# Redesigning a minibinder against an AraC effector-binding domain

The target was an AraC effector-binding domain-containing protein, or possibly one domain of it: MFTKCEIKDKPAQPIMSIRMRTAVQELPNVLGKAFGDVAMAIGQQGQQPGGPPFVAYYNMDMQDLDIEVGFPVAKKLQAKGDVKPGEIPAGKVATTVYTGPYGDGMKEAYEALSKLVEEKGLAPTGVVYEIYFNSPMDTPPEKLQTQIVFPLKG

The starting design was a 65-residue minibinder: MFFNISEEELEEIVDFFEENEDEFAENGQRDEALIALALVLKAVGKRNSPAYRRLRRLYRRLRRR

Folding the sequences together gives this model.
């Protein structure tokens, strides 16, 4: 189940994140550590995450994924080791909120977003954000909520 | 996010996650493994192939653990 796909303008969002290259096989080893390292870097500067964690996918090469793992923050912070300050750029996006388990139902949400972008004659940048509103550690799969964001050109 | 992953690449990915399924489930990596498998499911698209059916079964099995 996913919300009606929408085209919106979003403001720039300061973040703290780690940018990395990885094979899909290594994601189980690297994601948890990366989220933990970013959260710790934010906390060591006396701050808290300003919202839910995200992963950005800059490509879909399963053997050389280019990803960014992080949290939004209320203000720009300082770099701490591999954790860097950055920004989700302002601009036009196509977006929806998917409710359900990761995987098959999410694919339909991705297809619907792609179809909307095509129907509107717009062009995606090729980057995809997934924003995880809740955690599988304490949320049943059918209640997981993930926002999917396609940044658009122009 | 619609990329053509070859059957050979898909088989290699599925082999890896099947081989390590118990490790991921038992060592607190289940959710990260599910995110990874979900990414493959989104990228590969629906197809009528043995590797795709293995991927779906593996994903469902790991989700229940």

The site ran from a helical patch on the target (V24, Q25, L27, P28, L31), across strand residues Y57, L65 and E130, to loops carrying M60, M62, Y102 and P136. The binder's second helix supplied most of the contacts, flanked by its first helix near target V24 and Q25 and its third near target Y102 and D104.

The structures and the effects of each sequence change were inferred by computation rather than measured. Each round made replacements in the working design, meaning the best one so far.

## Round 1: E32->A/K42->E

The E32->A/K42->E variant was predicted to be less able to bind the target, and was dropped. Binder A32 still lay against target P28 and L31, as the glutamate had. Reversing the charge at binder position 42, however, removed a salt bridge to target E130 and a contact with K107, making that the likelier source of the loss.

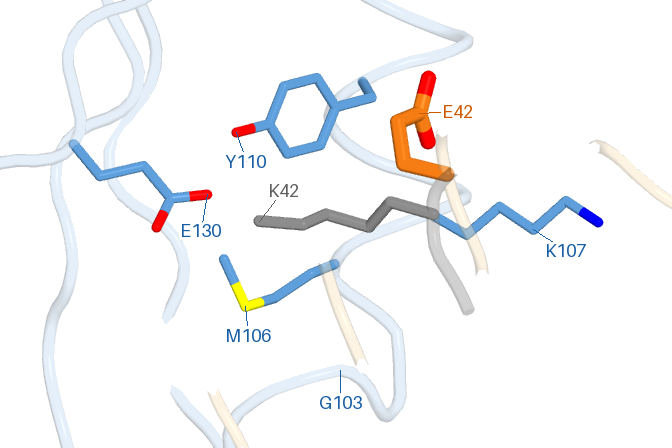
Binder K42->E near target K107, Y110 and E130, with the old side chain gray, the new one orange and target residues blue. Each close-up shows one of several predicted models, with close polar atoms joined by dashes; the text follows the consensus of the predictions, so the two can differ.

## Round 2: M1->L/E9->N/A36->V

M1->L/E9->N/A36->V likely made a far looser binder, one that could no longer be placed reliably. Binder M1 had rested on target V128, E9 had sat near the like-charged target D61, and A36 had met target L27. Easing a repulsion should do little harm, so crowding by the branched valine was plausible, though unproven.

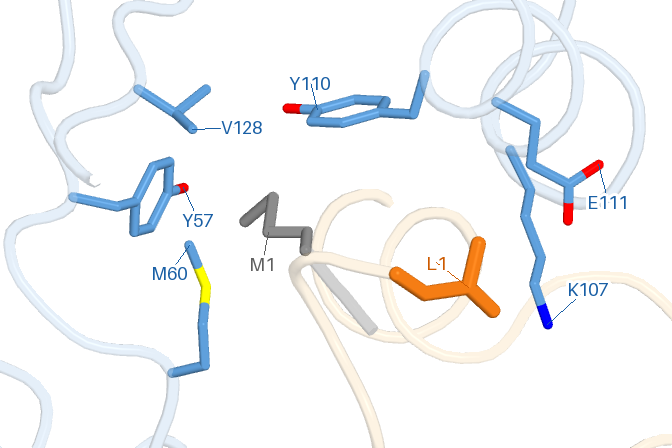
Binder M1->L beside target Y57, M60, Y110 and V128.

## Round 3: F16->L/I35->W/R56->H

The complex bearing F16->L/I35->W/R56->H was likely far looser than the working design's, and had no dependable geometry. Each binder helix had a contact at stake: F16 with target Q25, I35 with target L31 and Y102, and R56 in a salt bridge with target D104. Tryptophan may have been too bulky, and a mostly neutral histidine would substitute poorly for arginine.

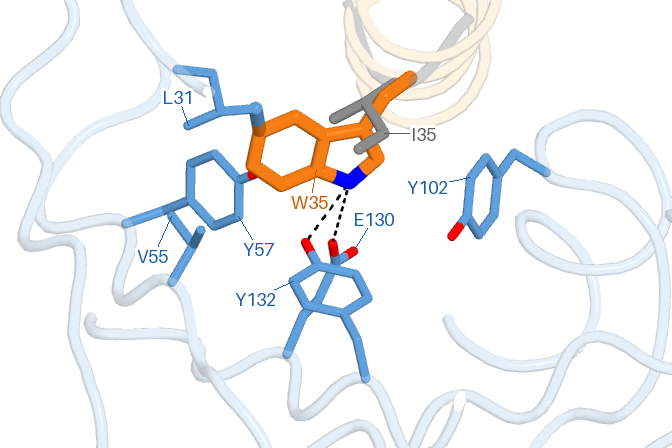
Binder I35->W among target L31, Y57, Y102 and Y132.

## Round 4: M1->L/F3->V/I13->W

With M1->L/F3->V/I13->W, predicted binding deteriorated sharply, and no convincing bound arrangement emerged. Binder M1 and F3 had lain on target V128 and M60, while I13 had fitted against target V24 and M62. Shrinking one hydrophobic side chain and enlarging another could each have spoiled the fit.

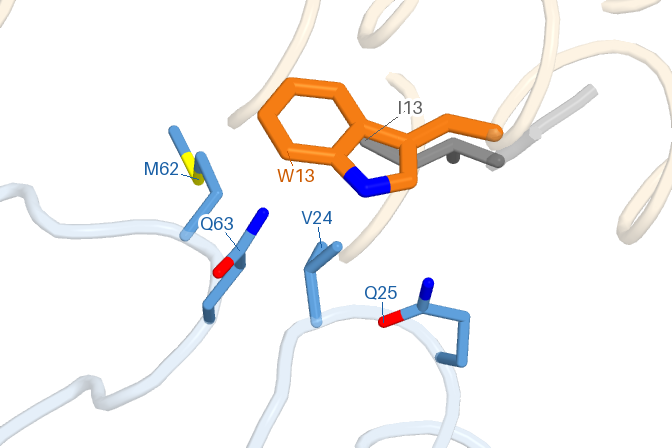
Binder I13->W near target V24, Q25, M62 and Q63.

## Round 5: E32->T/A36->L/A43->Y

For E32->T/A36->L/A43->Y, computed affinity fell steeply, leaving the binder's placement uncertain. All three sat on its second helix, where E32 had met target P28 and L31, A36 had met target L27, and A43 had grazed target M62. Large side chains in place of the alanines may have held the helix off the surface, consistent with round 2.

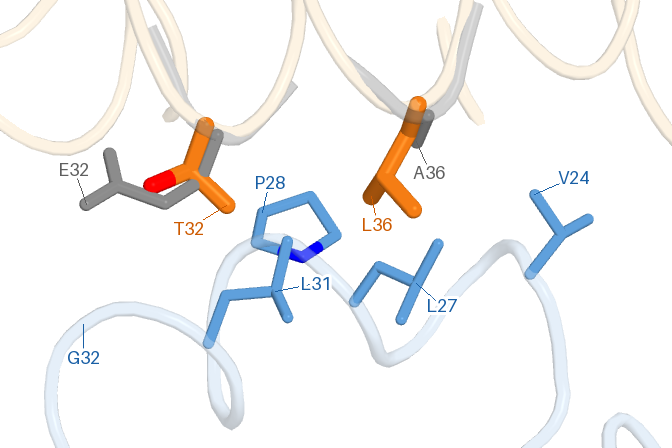
Binder A36->L and E32->T, overlaid on the earlier design's pose, with target V24, L27, P28 and L31.

## Round 6: Q29->K/Y52->K

As for Q29->K/Y52->K, the binder was predicted to bind better, and it became the working design. In the loop before the second helix, K29 kept glutamine's packing on target P28 and its hydrogen bond to target N29, but lost the bond to the P28 backbone.

Binder K52 just reached target D104, where the tyrosine had made no lasting contact. Elsewhere, binder L41 gained target G103 and binder R63 left target P101. Extra positive charge near an aspartate may have helped, but neither lysine was tested alone.

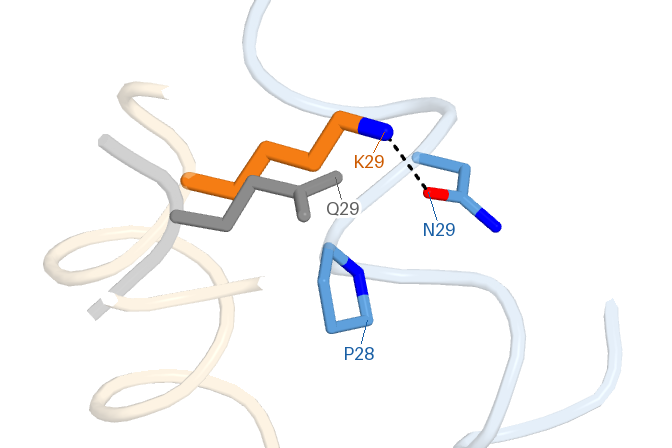
Binder Q29->K beside target P28 and N29.

## Round 7: F24->L/K29->L/K46->E

The F24->L/K29->L/K46->E variant was expected to be far less able to bind, and gave no trustworthy complex. Binder F24 and K29 had both covered target P28, and K46 had brushed target E111. Leucine could not supply K29's hydrogen bond to target N29, and glutamate might have been repelled by E111.

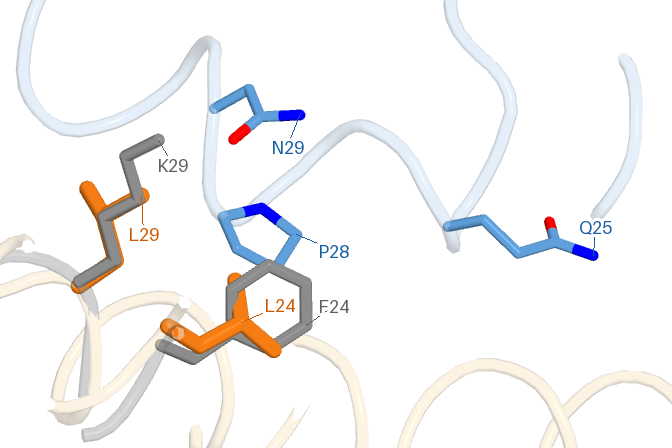
Binder K29->L and F24->L, superimposed on the earlier design's pose, with target Q25, P28 and N29.

## Round 8: F24->E/A43->G

F24->E/A43->G likely made the binder much looser. Binder E24 still touched target P28, though K29 no longer did, and G43 stayed at the edge of target M62. New contacts from binder I5 and E9 to target M62 and Q63 did not compensate. A carboxylate is a poorer partner for proline than an aromatic ring, and glycine can weaken a helix, so both replacements were suspect.

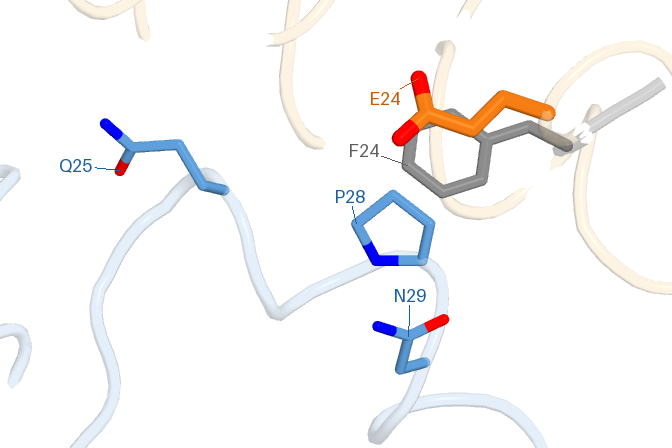
Binder F24->E next to target Q25, P28 and N29.

## Round 9: F16->L/F24->M

The complex with F16->L/F24->M was likely far looser than the working design's. The new side chains kept their respective partners, target Q25 and P28, and binder F3 even gained target Y110. The contacts alone did not explain the drop, although flat rings may have covered this patch better than aliphatic chains.

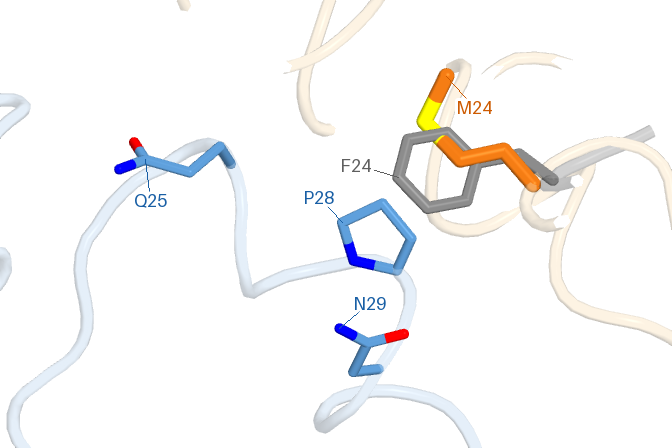
Binder F24->M with target Q25, P28 and N29.

## Round 10: F24->K/K29->L

With F24->K/K29->L, modelled binding deteriorated. Binder K24 lay on target P28 and took over the hydrogen bond to target N29, while L29 left P28 and merely leaned on N29. Binder I35 and A36 picked up target Y132 and P28. The relocated bond perhaps softened the loss of the aromatic ring, but the working design stood.

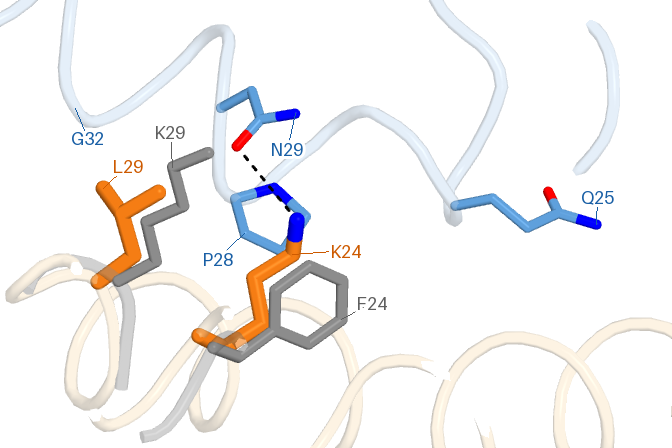
Binder K29->L and F24->K around target Q25, P28, N29 and G32.

## Round 11: L39->W/R63->I

For L39->W/R63->I, predicted affinity stayed about level, and the variant was not adopted. Midway along the second helix, W39 retained target Y57, M60 and M62, gave up L65, reached Y110 and E130, and hydrogen-bonded to Y57. Binder I63 kept the arginine's contact with target P141. There seemed to be room for an indole at position 39, with no evident net benefit.

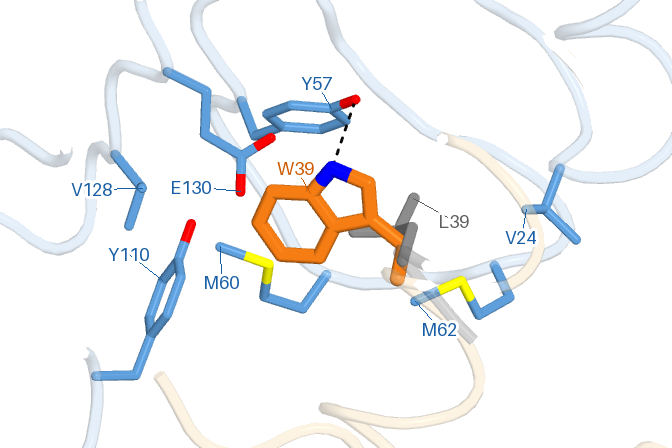
Binder L39->W among target Y57, M60, M62, Y110 and E130.

## Round 12: M1->F/F16->E

As for M1->F/F16->E, the binder ended up binding worse in the prediction. Binder F1 held target V128 and F150 but lost P124, all of which methionine had touched in the working design. Binder E16 stayed on target Q25 but brought a negative charge near target E26. Either the lost packing or the repulsion could have been responsible.

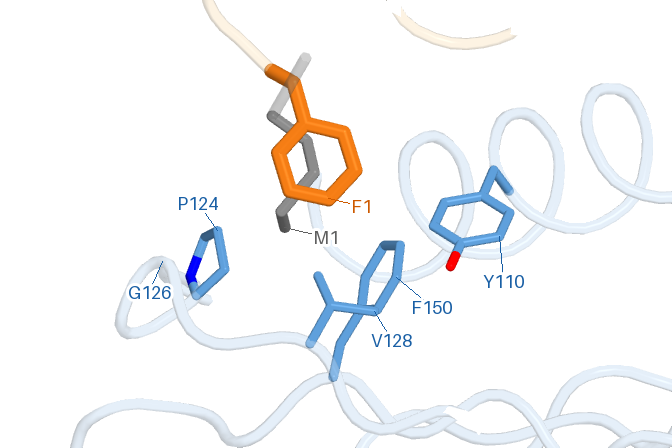
Binder M1->F near target P124, V128 and F150.

## Round 13: D31->G/K42->A

The D31->G/K42->A variant was predicted to be less able to bind. Binder D31 had hydrogen-bonded to target S135 and rested on P136, whereas glycine only skimmed target Y102 and P136. Binder A42 lost both target Y110 and the salt bridge to E130. Hydrophobic contacts shifted elsewhere, with binder I35 trading target L31 for Y132, but apparently did not offset the missing polar pairs.

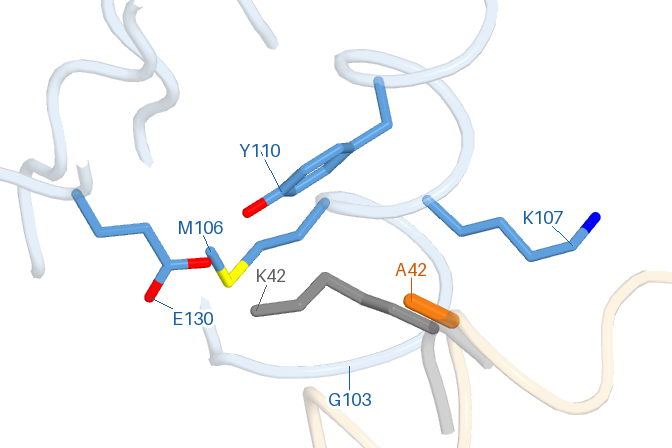
Binder K42->A facing target K107, Y110 and E130.

## Round 14: F16->L/K42->H

F16->L/K42->H likely produced a far looser binder. Binder L16 stayed on target Q25 and H42 on target Y110, but the bridge to target E130 disappeared. A new hydrogen bond from the binder's G45 backbone to target K107 did not rescue it. The lost charge probably mattered, though every variant containing F16->L also fared very badly.

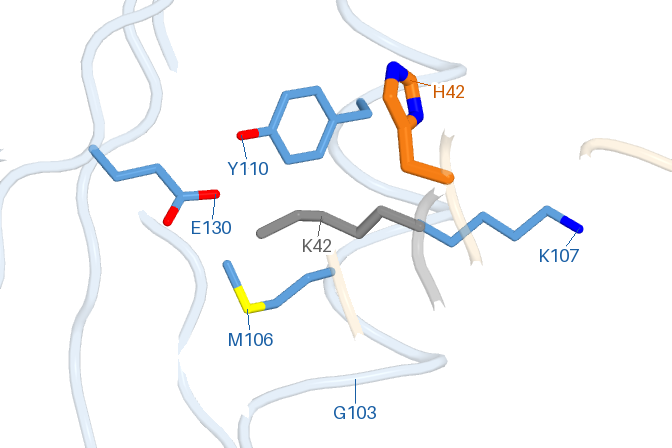
Binder K42->H beside target K107, Y110 and E130.

## Round 15: F2->Y/F24->M

The complex carrying F2->Y/F24->M was likely looser than the working design's. Near the binder's N terminus, Y2 kept target Y110 and exchanged M60 for E111, while M24 stayed on target P28. Binder F3 and A36 gained contacts, but L39, L41 and Y59 lost their packing on target M60, G103 and Y102, respectively. The milder decline than in round 9, which shared F24->M, suggested that F16->L cost more than F2->Y.

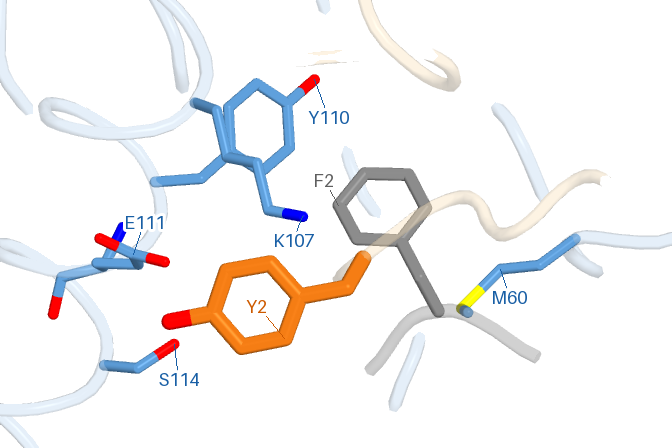
Binder F2->Y near target M60, Y110 and E111.

## Round 16: F3->G/I13->Y/L39->Y

With F3->G/I13->Y/L39->Y, expected binding deteriorated severely, and the binder found no well-defined seat. Glycine removed the ring that had covered target M60. The tyrosines put larger, more polar groups where I13 had met target V24 and L39 had nestled among target Y57, M60, M62 and L65. Any of these could have disrupted the packing.

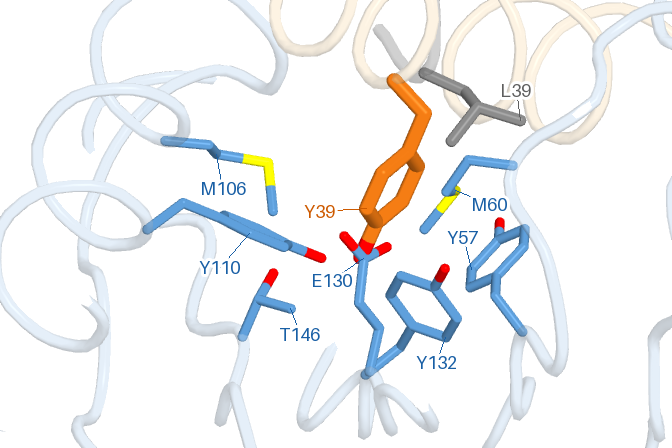
Binder L39->Y, laid onto the earlier design's pose, with target Y57, M60, Y110 and E130.

## Round 17: F2->E/E32->G/L41->S

For F2->E/E32->G/L41->S, predicted affinity rose greatly, and this became the working design. Binder E2 gave up phenylalanine's packing on target M60 and Y110, and G32 made only glancing contact with target L27, P28 and L31. Binder S41 exchanged leucine's contact with target G103 for a hydrogen bond to D104.

Binder L34 and I35 also gained target Y102 and Y132. Removing a glutamate from a nonpolar patch may have let the second helix settle, with serine securing it farther along, but the contributions could not be separated.

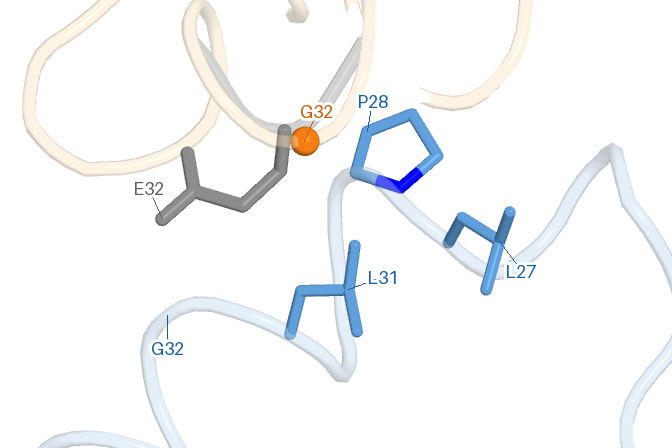
Binder E32->G against target L27, P28, L31 and G32.

## Round 18: L39->Y/K46->E

As for L39->Y/K46->E, the binder was predicted to bind far worse. Binder Y39 kept target Y57, M62 and L65 but lost M60, while E46 lost a faint contact with target E111. Binder E9 also lost its hydrogen bond to target Q63, and gains elsewhere did not make up the deficit. Since tryptophan had been tolerated at position 39, size alone was an unlikely cause. A poorly accommodated hydroxyl, or the charge reversal near target E111, fitted better.

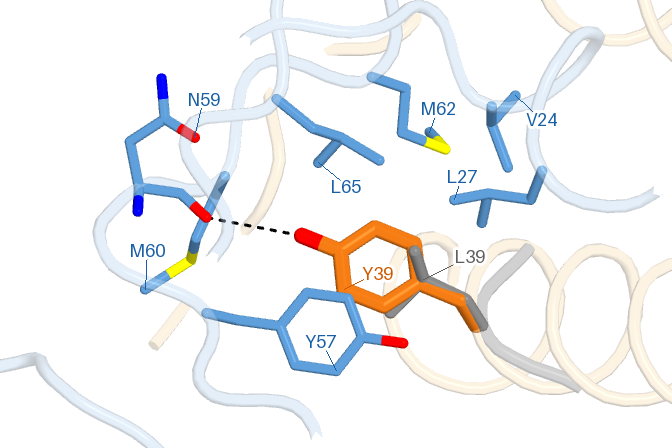
Binder L39->Y among target Y57, M60, M62 and L65.

## Round 19: D31->Q/R63->Q

The D31->Q/R63->Q variant was predicted to be better able to bind, and was kept. Binder Q31 stayed on target P136 and switched its hydrogen bond from target S135 to Y102. Binder Q63 added target P101 to the existing contact with P141, and binder E9 no longer sat close to target D61. Neutral amides may have suited these proline-bearing loops, though either replacement could have carried the gain.

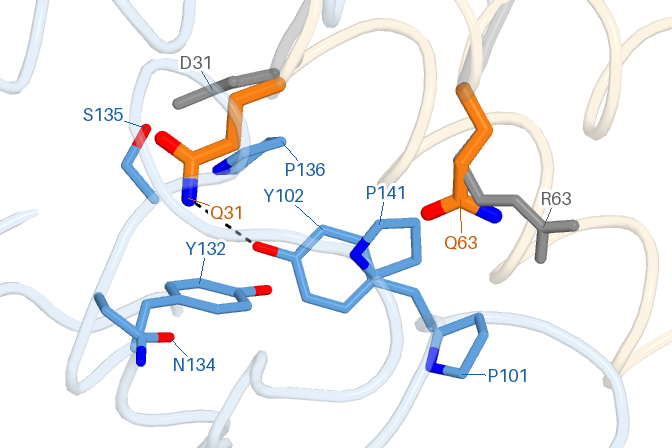
Binder D31->Q and R63->Q with target P101, Y102, S135, P136 and P141.

## The final design and what this target wants

The round 19 design was the best overall, with a confidently modelled interface and far better predicted binding than the start. It carried F2->E/Q29->K/D31->Q/E32->G/L41->S/Y52->K/R63->Q.

Its sequence was: MEFNISEEELEEIVDFFEENEDEFAENGKRQGALIALALVSKAVGKRNSPAKRRLRRLYRRLQRR

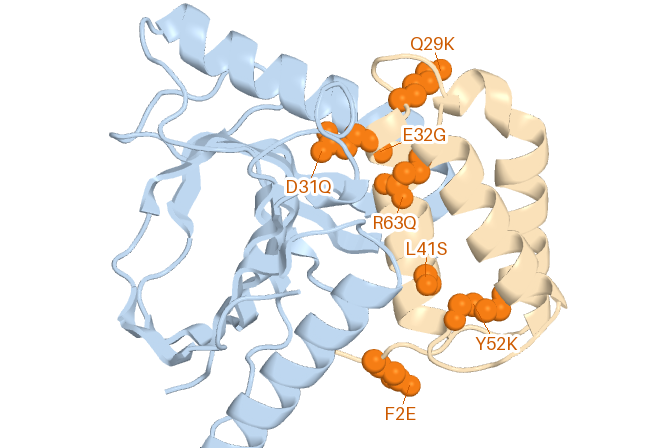
The final complex, with the target pale blue, the binder pale orange and side chains that differ from the start as orange spheres.

The predictions favored a closely seated second helix: glycine at binder position 32, alanine at 36 against target L27, isoleucine at 35 among target L31, Y102 and Y132, and leucine at 39 among target Y57, M60, M62 and L65, where tryptophan was also tolerated. Beside it, they favored I13 on target V24 and aromatic rings at binder positions 16 and 24, over target Q25 and P28.

Around that core, they favored matched polar partners. Binder K42 paired with target E130, binder S41 and R56 with target D104, binder K29 with target N29, and binder Q31 and Y59 with target Y102. Binder Q63 lay on target P101 and P141.

The predictions disfavored variants that removed the binder's K42 charge, replaced F16 or F24, enlarged I13, I35 or A36, or placed tyrosine at 39 or glutamate at 46. Because replacements always came in combination, each of these preferences remained an inference rather than an isolated effect.